Researcher: A phenylalanine on a strand near the N-terminus marks this site on the target, a TOBE domain-containing protein.

The target sequence is: MGEANFLPAKVSRTAGDEAEVETALGRAVLPAAAFVSGSPVDGQAVTLCIRPEHFRSAQADEPTVSLGRGRITGSAFFGTHHRCHVAADGMVLTAHLPQTETPDVGAELDLRLTADSIVVLQDGAGV

The starting minibinder is: MTLREAVERIARGEVIDRELREMGIVEYYMQAYYNDKGNLVVNMAFFSKDGNAYLVRVEIPPQ

Folding the sequences together gives this model.
């Protein structure tokens, strides 16, 4: 069993093999393949499933998408990483930062991921 | 066992990995927090060997 963040979202636009989703943090463009239960549907309520270890820095060599910004409210050191709580628009997310970082409580964090690390779960579909 | 029952058992601290595997669940993730009413909200995603995914949300009153 692992940890995940479950973010409520709504499909705001579909175009080809992509879909734009809107969360309380902003908008992000995701591949349609991230939708596990079927094709994206305009206006559909969905949930983003995001694992804490998949957050990336803005300096990553790979393309990333930003979900928005949050503020670090707590952290704990686990030897190989910092497990951080990040407040974002009334929600609290868990993110792992590399051990080489110095997470400061109160600092802002850009919540970035590769698009293929986000799994979209479609509400009401059952699957 | 239903997935709702599985969530409730996991929330009570039961280890049911064998039973979930027998149901065809190969991976699962959890988020749990207390809401404004003091109830424990548990969200879980279950991923089956068939490629299906199930999102289950259970709200448990305090005891």

How do they meet?

Modeller: That phenylalanine, target F6, lies against binder Q31, N43, A45 and L55. The binder's first strand also makes backbone hydrogen bonds with target G2 and A4. All structures and outcomes here are computed from predictions of the interface, not measured. Each step makes replacements in the template, the best binder so far.

Researcher: What does Y54->M do, in the third strand?

Modeller: Y54 rests against target V127. The replacement is predicted to be harmless, although methionine finds no steady partner and binder A53 leaves target V36. Those contacts seem dispensable here, but with no gain, the template stays.

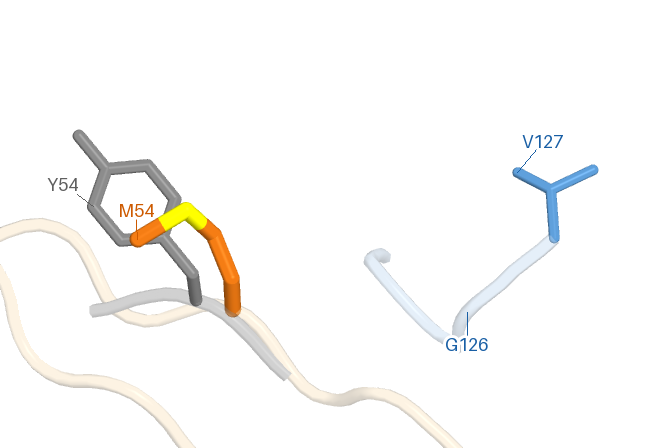
Y54->M is shown near target G126 and V127, with the old side chain gray, the new one orange and target residues blue. Here and below, any dashes link polar atoms that lie close in one sampled model; the text follows the consensus of the predictions, so the two can differ.

Researcher: And A45->V with N52->Y?

Modeller: A45, in the second strand, touches target F6, while N52 has no steady partner. By the model, binding is about as likely as before, so neither is kept. Valine also reaches target L121, perhaps offset by the loss of binder Y28's backbone bond to target G2. Tyrosine adds no lasting contact.

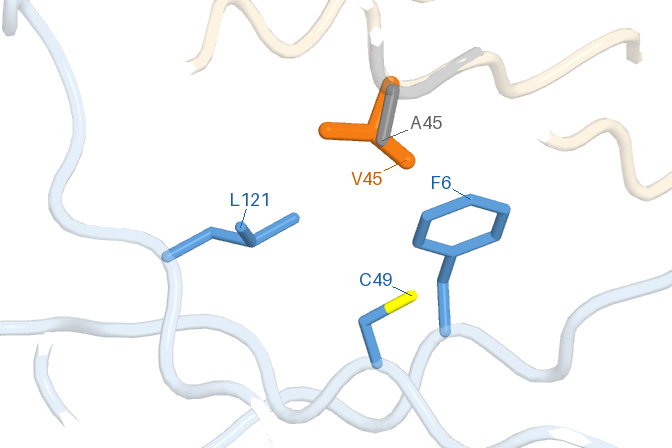
A45->V is shown with target F6, C49 and L121.

Researcher: What about M1->L and N43->K?

Modeller: The binder's own M1 makes no steady contact, and second-strand N43 meets target F6. The pair is predicted to be helpful and becomes the template. Lysine keeps F6 and reaches target V127, as binder L55 now does, while L1 stays unengaged. Lysine's long hydrocarbon stem may support the target's tail, though neither replacement is isolated.

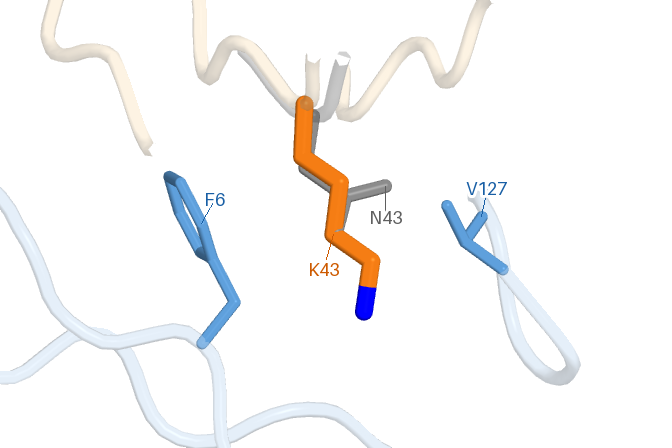
N43->K is shown with target F6 and V127.

Researcher: In the first strand, how do Y28->F and Y29->H fare?

Modeller: Y28 touches target M1. Y29 covers target G2, A4 and R51, and hydrogen-bonds to that arginine. This variant is less likely to bind, by the model. F28 retains its partner, but H29 only rests against R51, without the bond. The smaller ring probably covers this patch less well.

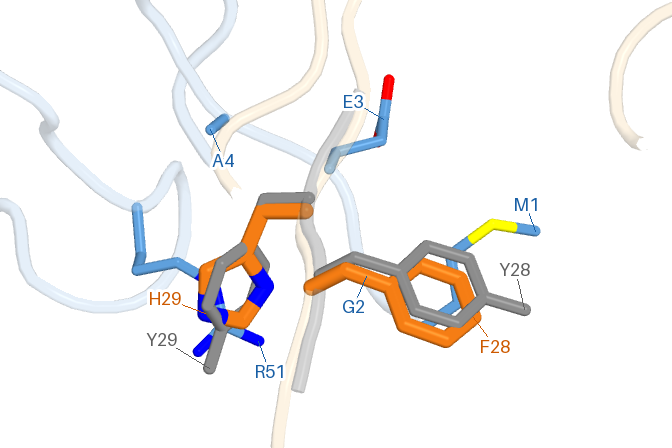
Y28->F and Y29->H are shown with target M1, G2, A4 and R51.

Researcher: What follows from Q31->N with M44->I?

Modeller: Q31 lies against target F6, and M44 grazes target M1 and F6. The pair is predicted to be harmless, and the template stands. N31 keeps F6 and bonds to the backbone of target A4, while I44 only brushes F6. Binder M30 loses target M1 and binder L55 loses target V127, which may cancel the gain.

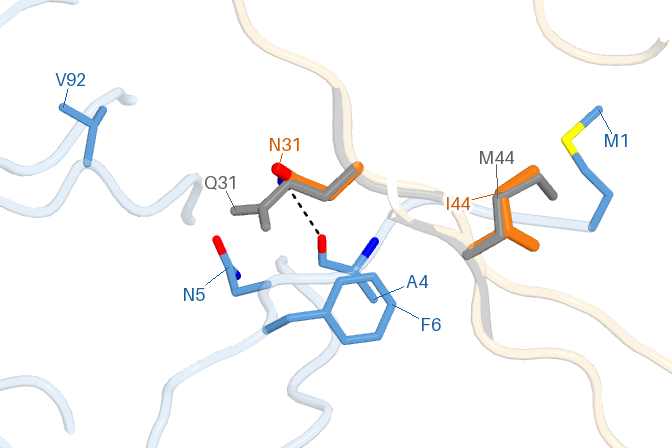
Q31->N and M44->I are shown with target M1, A4 and F6.

Researcher: And I16->T, in a loop?

Modeller: I16 has no steady contact with the target. Replacing it is predicted to be harmful. Threonine has none either, so contacts do not explain this; isoleucine may support the binder's own fold.

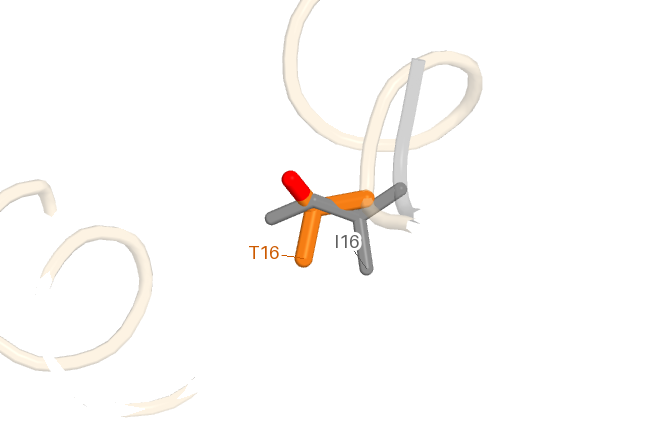
I16->T is shown with no target residue close enough to draw.

Researcher: Suppose I10->F, K43->N, F47->Y and N52->S come together?

Modeller: I10, in the helix, grazes target M1, and K43 meets target F6 and V127. Second-strand F47 lies on target V119 and L121, and N52 brushes target V36. The combination is more likely to bind, by the model, and is the new template.

F10 now settles against target M1, N43 keeps only F6, Y47 keeps V119, and S52 meets target S37. Binder L3 gains contact and a backbone bond with target V127, and binder A45 reaches target L121, though A53 and L55 let go of target V36 and V127 respectively. A better hold on both ends of the target may be the reason, but no single replacement can take credit.

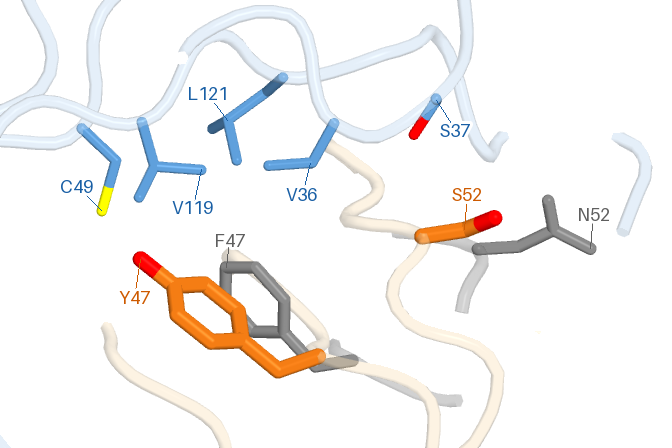
F47->Y and N52->S are shown with target V36, S37, V119 and L121.

Researcher: What of Y29->V, M30->F, S52->P and V56->I?

Modeller: Y29 spans target G2, E3, A4 and R51, while M30, S52 and V56 touch target M1, S37 and G124 respectively. By the model, binding becomes far less likely. F30 preserves the backbone pairing, but V29 loses E3 and R51, P52 has no steady partner, and I56 only skims target G126. Backbone bonds to target Q122 and V127 vanish, although binder E27 gains a salt bridge with target R51. Valine may be too short, and proline may distort the third strand.

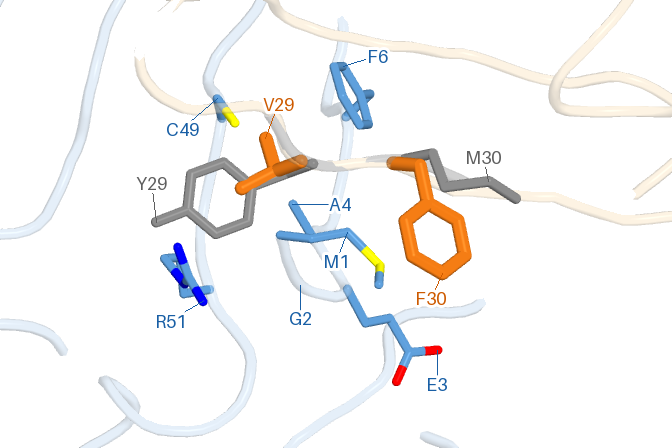
Y29->V and M30->F are shown with target M1, G2, A4 and R51.

Researcher: How about L3->Q, M30->R, A45->P and Y47->D?

Modeller: L3 holds target V127, M30 lies along target M1, G2 and A4, A45 meets target F6 and L121, and Y47 touches target V119. This step is predicted to be very harmful, and the binder cannot be placed reliably. Charges facing nonpolar surfaces and a proline within a strand are plausible causes.

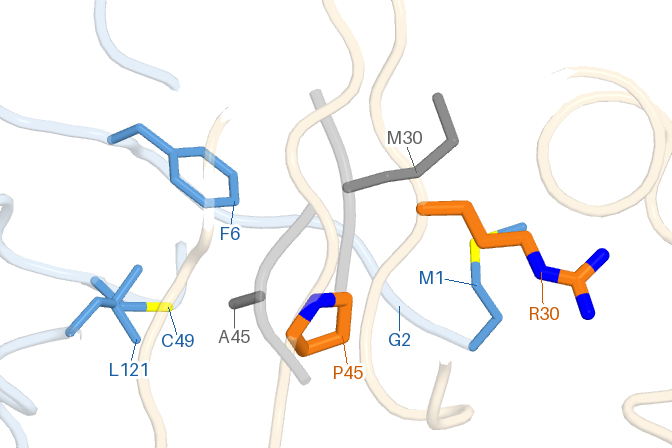
M30->R and A45->P are laid onto the earlier design's pose, near target M1, F6 and L121.

Researcher: And F10->N, A45->E, G51->P and L55->Y?

Modeller: F10 touches target M1, and G51 grazes target V36. A45 and L55 share target F6 and L121, with L55 also meeting target T47 and pairing with the backbone of Q122 and G124. The variant is far less likely to bind, by the model, and its position is uncertain. Glutamate's charge and tyrosine's bulk may suit the F6 patch poorly.

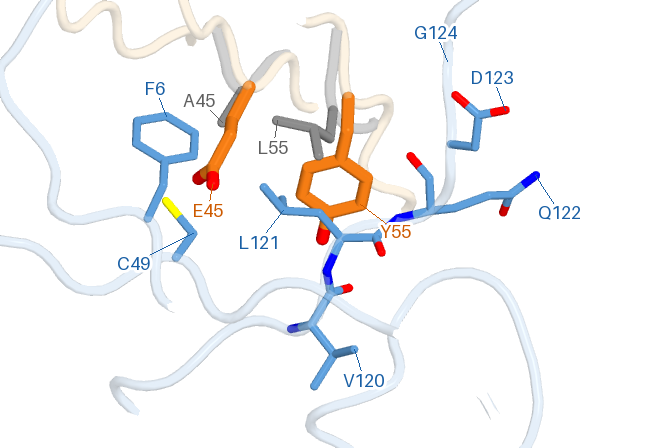
L55->Y and A45->E are laid onto the earlier design's pose, near target F6, L121 and Q122.

Researcher: What happens with R4->L and M30->W?

Modeller: R4, in the helix, brushes target A125, and M30's side chain lies against target M1. The prediction is that the pair is harmful. L4 has no steady partner, and W30 keeps the backbone pairing but trades M1 for target G2 and E3. Backbone bonds to target Q122 and V127 disappear, so the bulky ring may be shifting the binder.

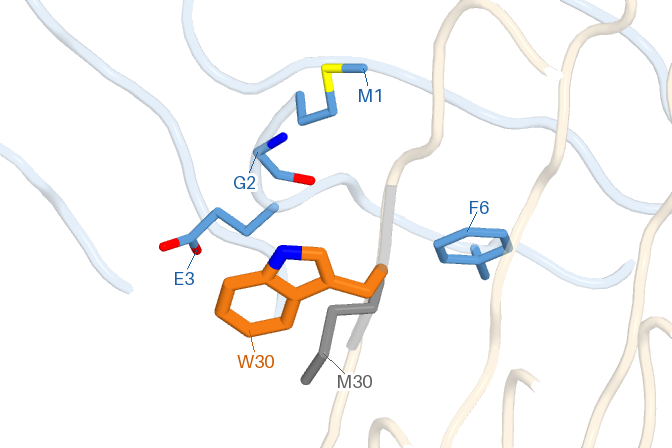
M30->W is shown with target M1, G2 and E3.

Researcher: And R4->L with Y47->F?

Modeller: R4 skims target A125, and Y47 rests on target V119. Together the replacements are predicted to be very harmful. F47 keeps V119 and L4 is unengaged, while binder A45 loses target L121 and binder A53 loses its backbone bond to target Q122. These modest changes do not readily explain so large a drop.

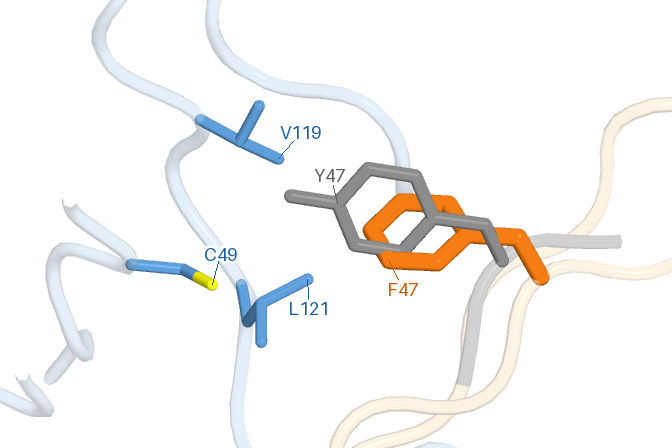
Y47->F is shown with target C49, V119 and L121.

Researcher: What if the pair is R4->K and Y47->S?

Modeller: The old partners are again target A125 and V119. Binding is much less likely, by the model, and no dependable arrangement emerges. Lysine preserves the charge, so losing the ring beside a nonpolar patch is the likelier cause.

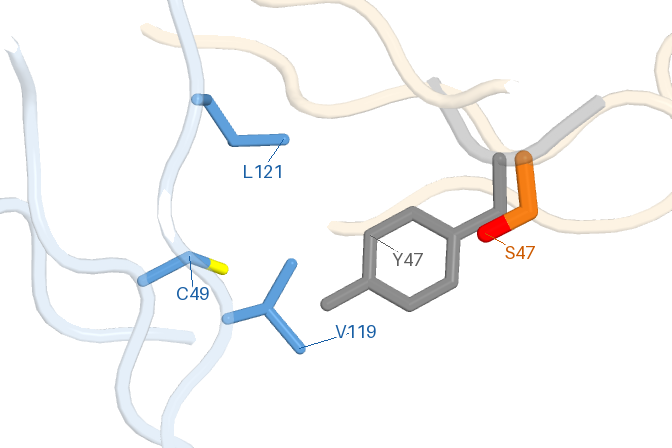
Y47->S is shown with target C49, V119 and L121.

Researcher: How do Y28->V and S52->L compare with the template?

Modeller: Y28 touches target M1 and pairs with the backbone of G2, while S52 meets target S37. This step is predicted to be strongly harmful, leaving the binder's placement unresolved. Valine may cover the target methionine poorly, though leucine could share the blame.

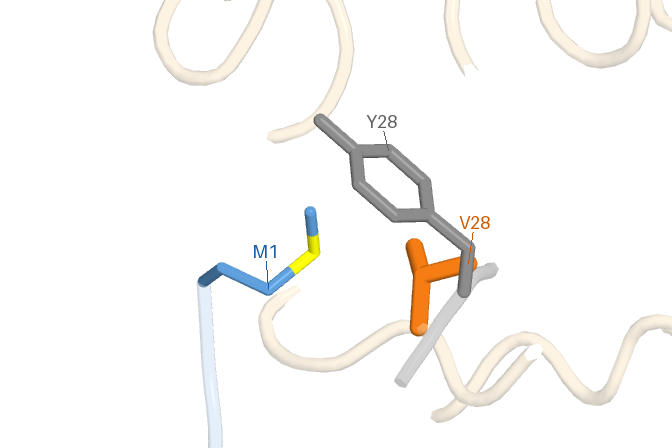
Y28->V is shown beside target M1.

Researcher: What does L55->T do?

Modeller: L55, in the third strand, contacts target F6, T47 and L121, with backbone bonds to Q122 and G124. The replacement is predicted to be helpful and enters the template. Threonine keeps all those contacts. Binder Q31 now bonds to the backbone of target V92, and binder Y33 meets target M91 and V92. In exchange, Y29 loses its bond to target R51, and A45 and Y47 loosen from target L121 and V119. A smaller, strand-favoring side chain may let the sheet settle differently.

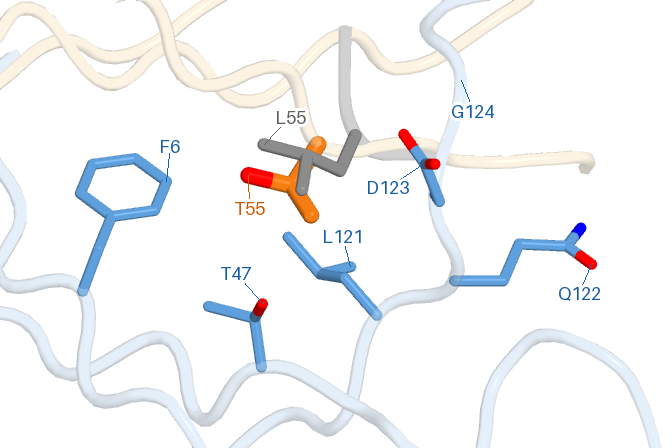
L55->T is shown with target F6, T47, L121, Q122 and G124.

Researcher: On this template, what about R4->L and M30->W?

Modeller: R4 now rests on target A125, and M30 on target M1. By the model, the variant is less likely to bind. L4 loses its partner, and W30 again moves to target G2 and E3. Binder F10 also loses target M1, and L3 its backbone bond to target V127, suggesting that tryptophan unsettles both ends of the target.

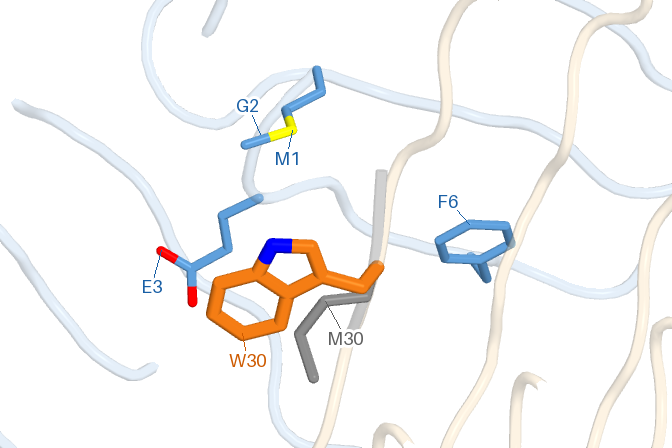
M30->W is shown with target M1, G2, E3 and F6.

Researcher: And Y28->R, Q31->R, Y47->K and A53->F?

Modeller: Y28 engages target M1 and G2, and Q31 target F6 and V92. Y47 grazes target V119 and L121, and A53 touches target V36. The set is predicted to be very harmful, with no trustworthy placement. Added positive charge probably suits these largely nonpolar partners badly.

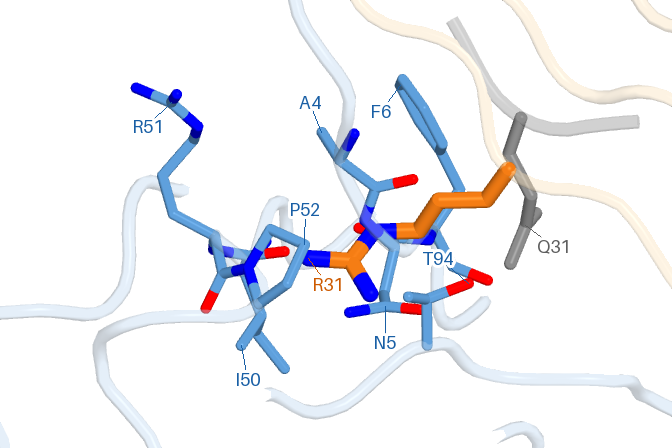
Q31->R is laid onto the earlier design's pose, near target A4, N5, F6 and R51.

Researcher: What comes of D36->S with M44->R?

Modeller: Loop residue D36 only skims target G90, as M44 does target F6. Binding is far less likely, by the model, and the complex is poorly defined. Such light contacts explain little; arginine may disturb the binder's core.

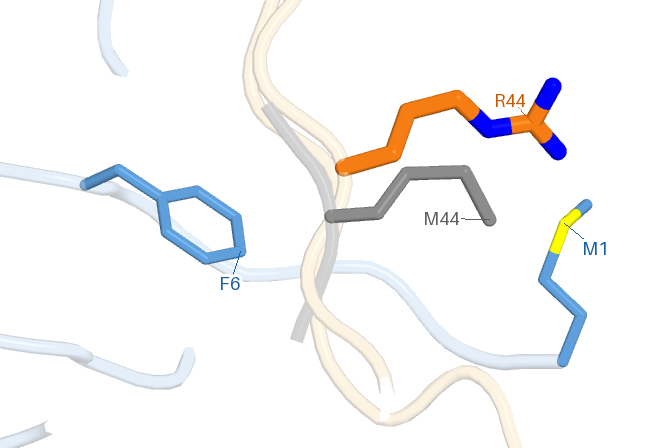
M44->R is laid onto the earlier design's pose, near target M1 and F6.

Researcher: And R4->L with Y47->F on this template?

Modeller: R4 contacts target A125, and Y47 brushes target V119 and L121. Here the pair is predicted to be harmless, and the template stays. L4 keeps A125, and F47 lies against target C49 and V119. Bonds to target R51 and Q122 return, while contacts with target M91 and V92 go, perhaps an even trade. The pair's predicted cost thus seems to depend on the residue at binder position 55.

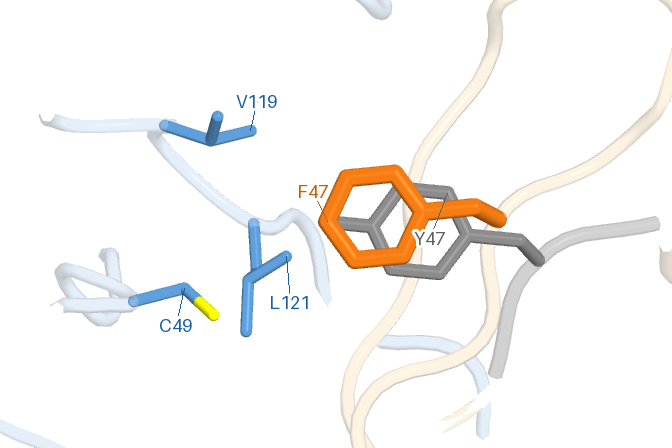
Y47->F is shown with target C49, V119 and L121.

Researcher: Which design is best overall?

Modeller: The one carrying M1->L, I10->F, F47->Y, N52->S and L55->T. By the model, it is far more likely to bind than the start, and its interface is confidently predicted.

Its sequence is: LTLREAVERFARGEVIDRELREMGIVEYYMQAYYNDKGNLVVNMAFYSKDGSAYTVRVEIPPQ

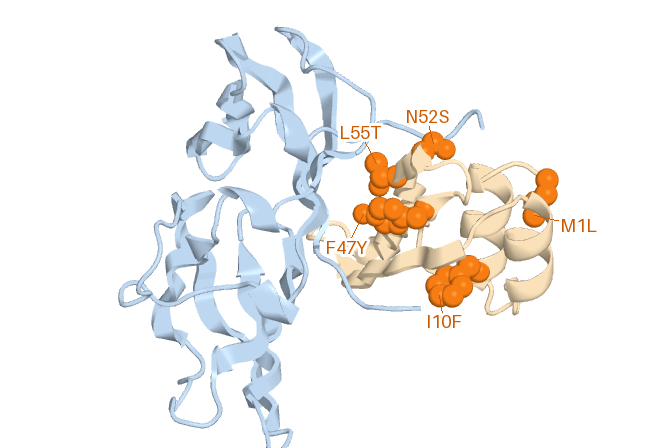
The final complex is shown with the target pale blue, the binder pale orange and side chains that differ from the start as orange spheres.

Researcher: So what does this target want from a binder?

Modeller: The predictions favor backbone pairing with both its ends: binder positions 28 and 30 with target G2 and A4, position 55 with target Q122 and G124, and position 3 with target V127. Around target M1, they favor rings at binder 10 and 28 and methionine at 30, with tyrosine at 29 reaching target R51. Against target F6, they favor compact side chains at 45 and 55, alongside binder Q31 and N43, with Y33 reaching target M91 and V92. Threonine at 55 is the only gain traced to a single replacement. Position 47 seems to suit an aromatic ring.

They disfavor threonine at binder 16, even away from the interface. On evidence from combined replacements, they also disfavor strand prolines, smaller residues at 29, tryptophan at 30, and charges at 30, 44, 45 or 47.